Editing a nanobody against a DUF4783 domain-containing protein

The starting design was a 119-residue nanobody (VHH) that sat against the strands of a DUF4783 domain-containing protein, using all three of its binding loops, CDR1 to CDR3. Every structure and binding effect described here was computed rather than measured.

Target sequence: MVRSLFLLIISLSSLYSPNAYQADIIDDLSSYFRSGNAKEVAKNFASTIELIIVDEEDVYSKAQGEQILKDFFTKHPPVKASIFHKINTNPNYRFGVISLTTSKENFRVSVTMKKFNNNFQITELRIEAAKD

Starting binder sequence: QVQLQESGGGLVQPGGSLRLSCAASGFTFRRHIMSWVRQAPGEGREWVSSIMRNPELKYYADSVKGRFTIARDNVKNTLYLLMDSLKSDDTAVYYCARNGWYPGEFDSWGQGTQVTVSS

Predicted complex (target, then binder):
């Protein structure tokens, strides 16, 4: 059990500033996965991206990654997506795990982002079948 | 089969330093988040540090922050923990662990290496 990753979020939505409610980029990505929106996800790709899709790993251009992700959503139309875990304590990186439910099969999606010129871009995207 | 073999533990005086190593085999090391976890006598296991697939991305427990450094060598398939400014509270068996999806999820363990900090 990871004790130092315990994030006590005392969240009363009416008590936080608008900046506290601005979805960070991981929240946005979860929404794009929910809708199967490969184009919106790929807008966040770095110029080259490592994709690990169902045990197949390679490095792709942004455009190649978009097409691969589009093909994935075609074969596995999303029904639901939600954030399972999120790490934002390093100012130059974002990391998230998204639970993705499709009609036949569930997946886990991990996203690693690095900050370039004040914008976070996806450098690694992993999609694997979820066991149970 | 996944194998994790720790080394580099020993007896050291307070304020001293040690470097732990973990040789990994039986899986594609660079594809996994890796962690150090320790267990003091009579206590449960305590997470110490994790390093992501990107070696620049590292996380530490508050109790070791600023004193310990985690690193990985994806060519040699080796995980490291450099421990500085050691205290008696750091006395424990230190385990190398492979994570599943995030630093809090462990799926494989080494046998551990003993670190003893005593005057």

Residues are numbered sequentially along each chain, not by an antibody scheme. In CDR1, Arg30 and Arg31 formed salt bridges with target Glu57. In CDR2, Met52, Leu57 and Tyr59 lay against a patch that included target Ile87, Tyr93 and Phe95, while Arg53 paired with target Glu124 and Glu56 with target Lys114. CDR3 met the target through Trp101, Tyr102 and Pro103.

The first design carried L57I in CDR2, where the leucine had rested against target Asn90 and Tyr93. After this edit, the predicted affinity was higher, and the design became the current lead. Ile57 kept only the Tyr93 contact, so added contacts did not explain the gain. Isoleucine branches closer to the backbone, which may have suited the local shape.

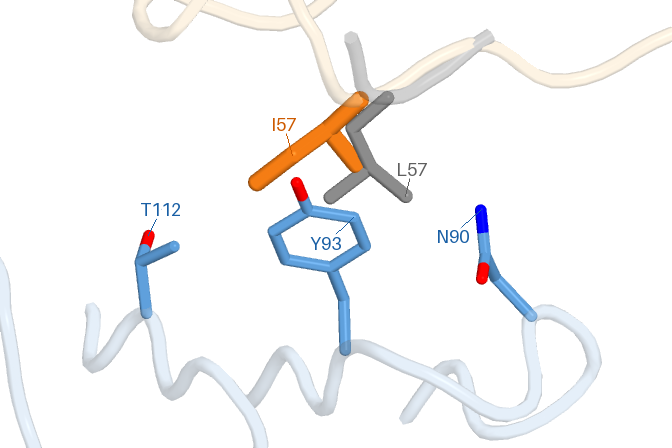
L57I, with the old side chain in gray, the new one in orange, and target Asn90, Tyr93 and Thr112 in blue. Dashes in these pictures mark polar contacts in a single prediction; the description keeps to bonds found in a majority of the models.

N54D changed a CDR2 asparagine that, in the current lead, only grazed target Tyr93. In this variant, modelled recognition of the target improved, and the edit was carried forward with L57I. Asp54 formed a salt bridge with target Lys114, and binder Ile57 now touched that lysine too. A negative charge of nearly unchanged size beside a positive one probably outweighed the losses elsewhere, which included the hydrogen bond from binder Glu56 to target Tyr93.

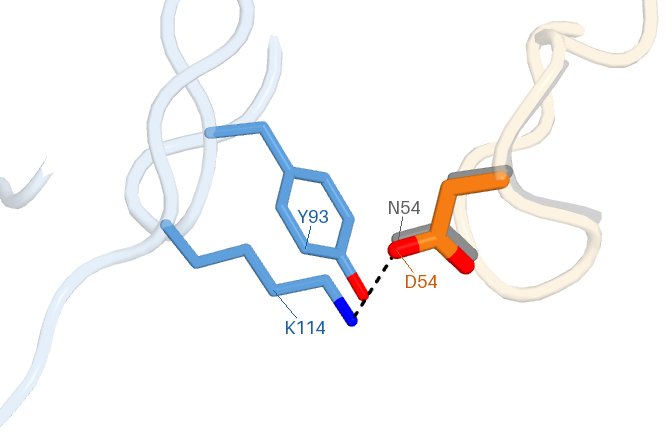
N54D, shown with target Tyr93 and Lys114.

In CDR1, I33W replaced an isoleucine that just brushed target Phe95. Carrying it, the binder was expected to attach far less firmly than the current lead. Trp33 pressed against target Ile87 and Phe95, but the binder shifted, and its Arg53 lost a hydrogen bond to target Ser110. The large ring may have made its contacts at the expense of the overall fit.

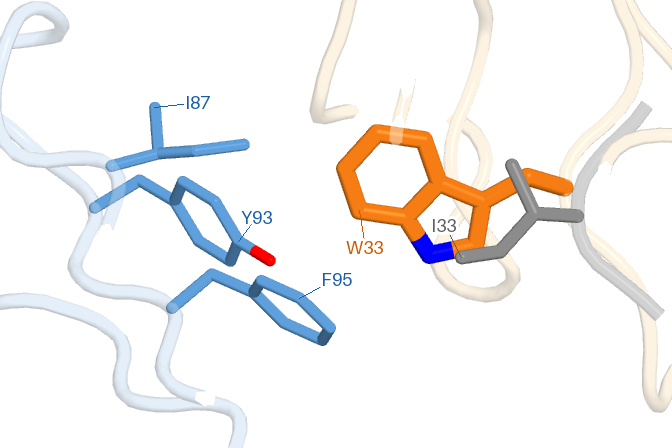
I33W, shown with target Ile87, Tyr93 and Phe95.

I33R put an arginine at the same spot beside target Phe95. Its computed effect on binding was strongly negative, and Ile33 stayed. The variant could not be placed reliably on the target, so its contacts were unknown. A long, charged side chain was plausibly hard to accommodate by this hydrophobic patch.

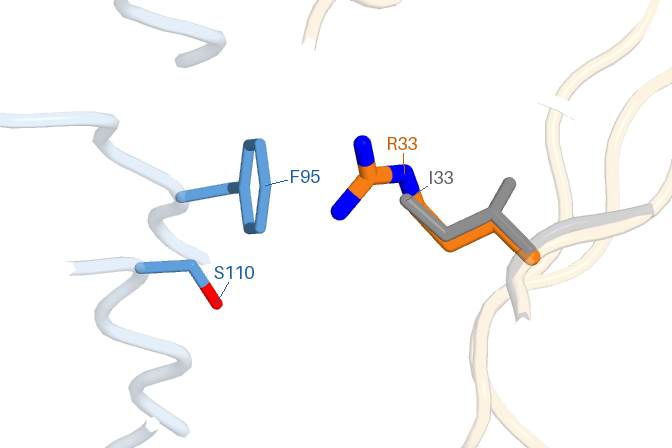
I33R laid onto the earlier design's pose, with target Phe95 and Ser110.

W101E swapped the CDR3 tryptophan, then lying against target Arg108 and Glu128, for glutamate. Afterwards the predicted affinity was about the same, and the edit was not kept. In a shifted pose, Glu101 touched Arg108 and formed a salt bridge with it. The charge pair may have roughly repaid the loss of the ring's surface.

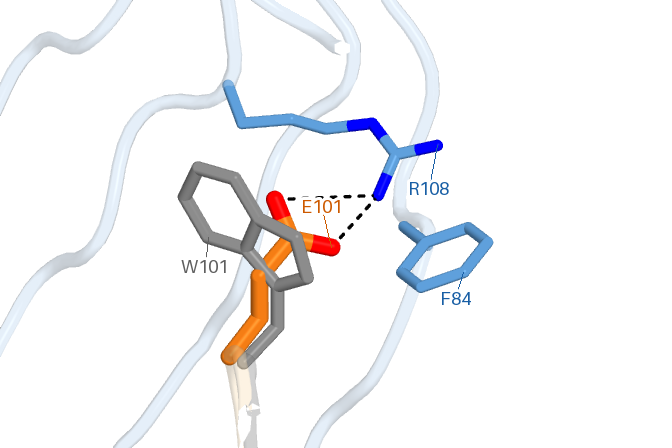
W101E with target Phe84 and Arg108, the old binder laid onto the new pose.

I33L exchanged the CDR1 isoleucine at the edge of target Phe95 for its isomer. Modelled recognition roughly equalled that of the current lead, which stood. Leu33 made no lasting target contact, and the binder moved so that its Trp101 reached target Ser110 and Arg126. Direct contact from position 33 thus seemed dispensable with a nonpolar side chain of this size.

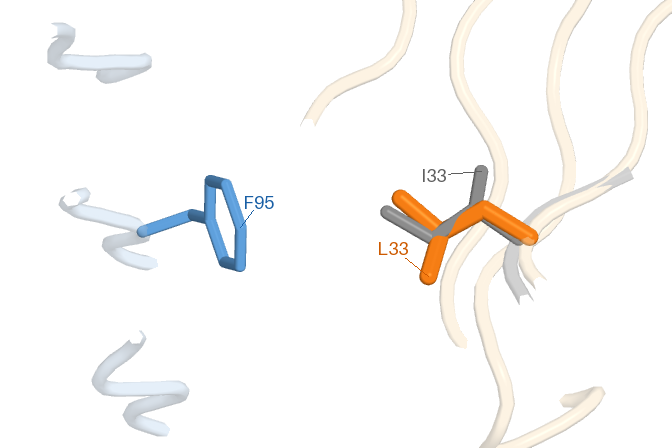
I33L, shown with target Phe95.

R53Y altered a CDR2 arginine that hydrogen-bonded to target Ser110, formed a salt bridge with Glu124 and lay against the like-charged Arg126. With tyrosine there, the binder was predicted to attach much less firmly, so the edit was dropped. Tyr53 touched target Phe95, Glu124 and Arg126 but made neither polar interaction. Losing those apparently cost more than relieving any repulsion saved.

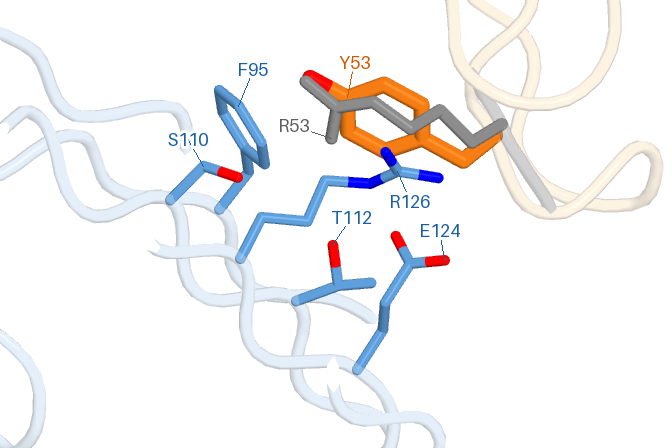
R53Y with target Phe95, Ser110, Glu124 and Arg126, the old binder laid onto the new pose.

Y102Q replaced the CDR3 tyrosine that rested on target Phe84 and His85. The predicted effect on binding was large and negative, and Tyr102 was retained. No dependable pose emerged. The likeliest reading was that a flexible, polar glutamine could not supply the flat surface that tyrosine offered those rings.

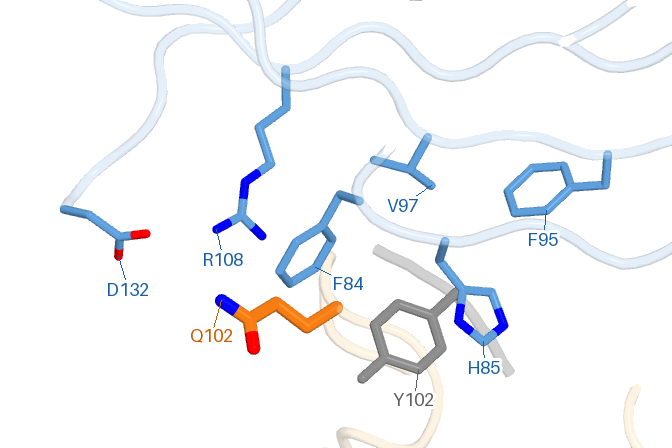
Y102Q laid onto the earlier design's pose, with target residues including Phe84 and His85.

R53F placed phenylalanine where the CDR2 arginine met target Ser110, Glu124 and Arg126. After this edit, the computed affinity was lower than the current lead's, and arginine stayed. Phe53 still lay against Glu124 and Arg126, without the salt bridge or hydrogen bond. Both aromatic replacements therefore suggested that packing alone was insufficient here, though the contacts did not explain why tyrosine fared worse.

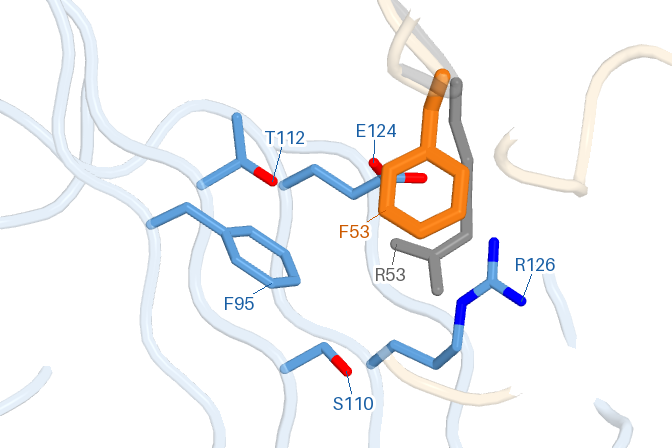
R53F, shown with target Phe95, Ser110, Thr112, Glu124 and Arg126.

R31S shortened a CDR1 arginine that paired with target Glu57 and leaned on target Arg126. In this variant, predicted recognition was about equal to that of the current lead, which was kept. Ser31 only skimmed those residues, and binder Arg53 lost its hydrogen bond to target Ser110. The missing salt bridge may have mattered little because binder Arg30 could also pair with Glu57.

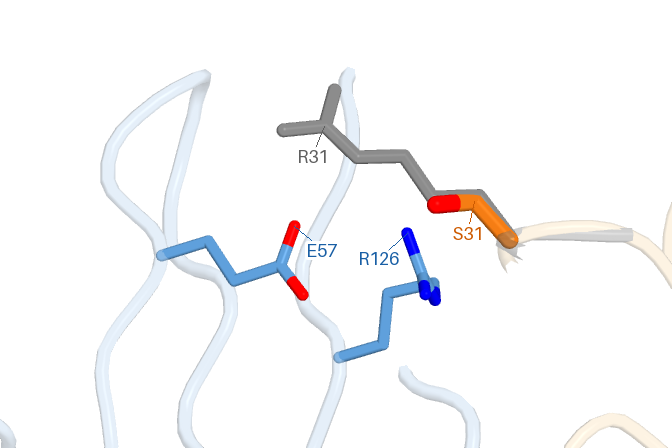
R31S with target Glu57 and Arg126, the old binder laid onto the new pose.

M52I changed the CDR2 methionine that sat against target Phe95. Carrying isoleucine, the binder was expected to hold far less firmly, and the edit was set aside. The new side chain still touched Phe95, and binder Ile33 and Pro103 now packed there as well, so the contacts did not account for the drop. Perhaps the flexible, unbranched methionine fitted in a way that a branched residue could not.

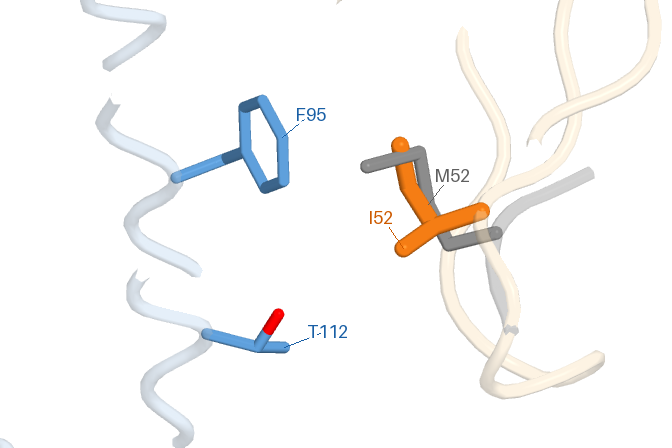
M52I, shown with target Phe95 and Thr112.

I33Y introduced tyrosine where the CDR1 isoleucine lightly touched target Phe95. Its modelled effect on binding was negative, leaving the current lead in place. Tyr33 settled against Phe95 and the binder shifted, its Arg53 trading contacts with target Ser110 and Arg126 for salt bridges to target Glu50 and Glu57. Taken together, the edits at position 33 suggested limited room for anything larger than isoleucine or leucine.

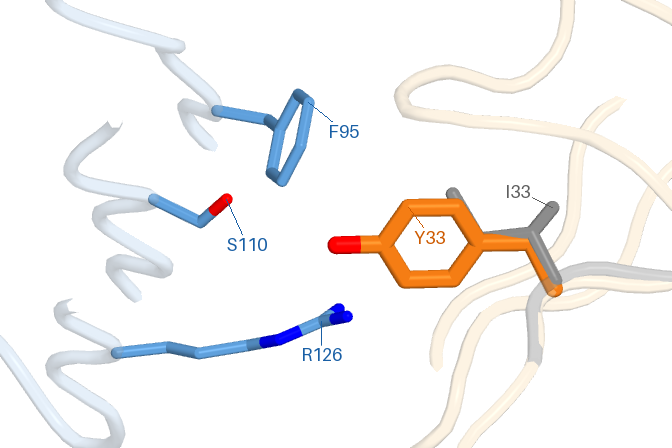
I33Y with target Phe95, Ser110 and Arg126, the old binder laid onto the new pose.

D107L replaced a CDR3 aspartate that had no consistent contact with the target. After this edit, the predicted affinity was higher, and the design became the current lead. Leu107 made no lasting contact either, but the pose changed: binder Trp101 gained target Val109, Ser110 and Arg126, while binder Arg53 lost its Ser110 hydrogen bond and its packing against Arg126. The benefit was probably indirect, perhaps through the way CDR3 presented its tryptophan.

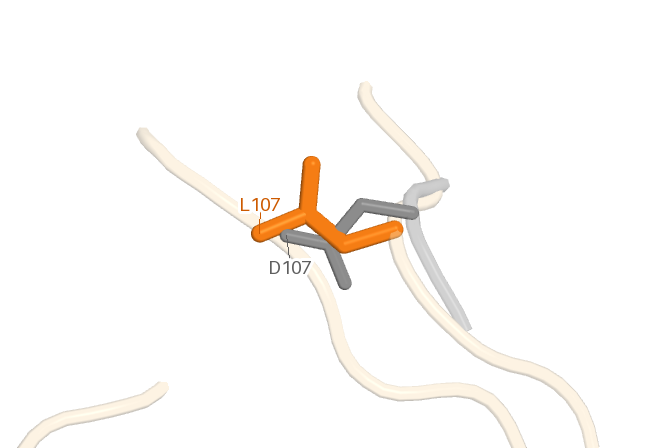
D107L, the old binder laid onto the new pose, with no target residue near enough to draw.

I57V trimmed a carbon from the CDR2 isoleucine that touched target Tyr93 and Lys114. Computed recognition was poorer than in the current lead, so Ile57 remained. Val57 kept Tyr93 but lost Lys114, although binder Tyr59 gained target Asn90. Since valine also branches near the backbone, isoleucine's advantage likely combined that shape with a longer reach.

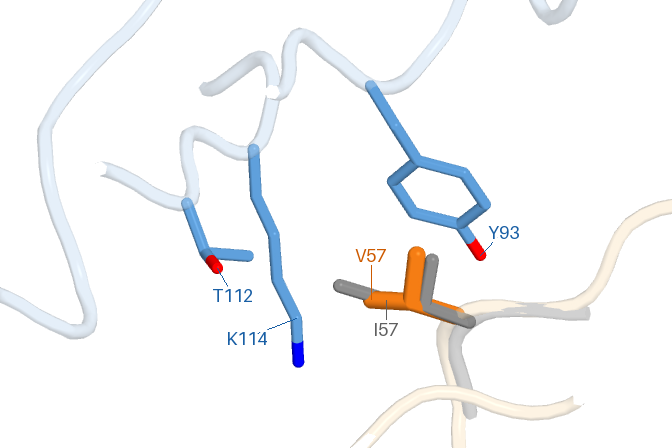
I57V, shown with target Tyr93, Thr112 and Lys114.

W101Y put a smaller ring in place of the CDR3 tryptophan, which now spanned target Arg108, Val109, Ser110, Arg126 and Glu128. With this edit, the binder was predicted to attach less firmly, and tryptophan stayed. In a shifted pose, Tyr101 retained Arg108 and Glu128 and hydrogen-bonded to the backbone of target Ala129. That bond apparently did not repay the lost surface as glutamate's salt bridge may have done, though W101E had been tested on an earlier lead.

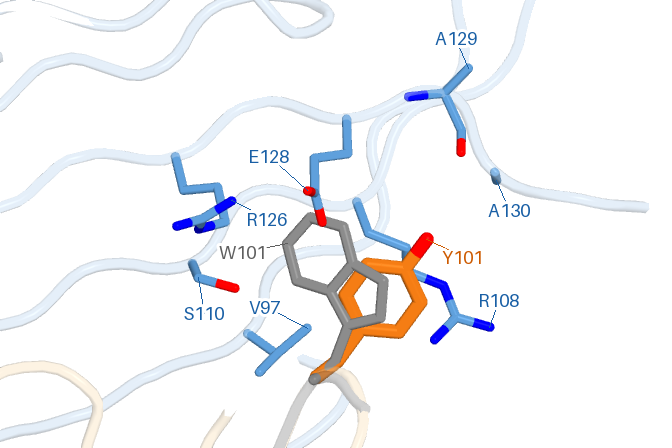
W101Y, shown with target residues including Arg108, Ser110, Arg126, Glu128 and Ala129.

The best design overall combined L57I, N54D and D107L. It was predicted to bind far better than the start, and its interface was modelled with confidence.

Final binder sequence: QVQLQESGGGLVQPGGSLRLSCAASGFTFRRHIMSWVRQAPGEGREWVSSIMRDPEIKYYADSVKGRFTIARDNVKNTLYLLMDSLKSDDTAVYYCARNGWYPGEFLSWGQGTQVTVSS

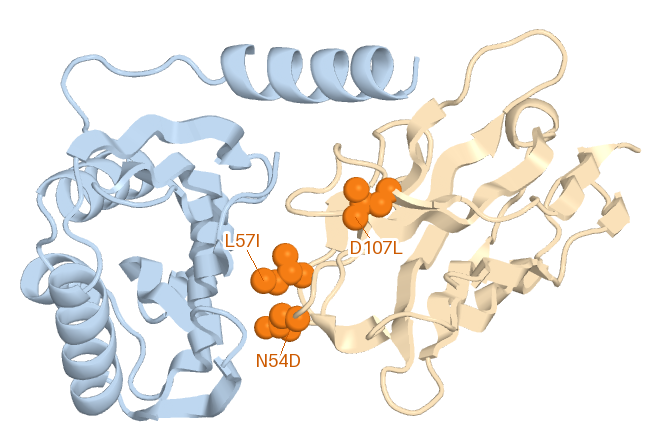
The final complex, with the target in pale blue, the binder in pale orange and the side chains that differ from the start as orange spheres.

Against this target, the predictions favored well-fitted packing flanked by complementary charges. For packing, they preferred binder Met52 on target Phe95, Ile57 against target Tyr93 and Lys114, the aromatic Tyr102 on target Phe84 and His85, and the broad Trp101 across the strands bearing target Arg108 and Glu128. For charge, they preferred an acidic residue at binder position 54 beside target Lys114, and arginine at position 53, which in the final pose paired with target Glu50, Glu57 and Glu124. Binder Arg30, Glu56, Tyr59 and Pro103 also made contacts but were never varied, while position 31 tolerated serine. Away from direct contact, leucine was favored over aspartate at binder position 107.

The predictions argued against aromatic rings or arginine at binder position 33, isoleucine at 52, aromatic replacements at 53, the shorter valine at 57, tyrosine at 101 and glutamine at 102. In particular, they did not reward crowding target Phe95: every edit that added packing there lowered the predicted affinity.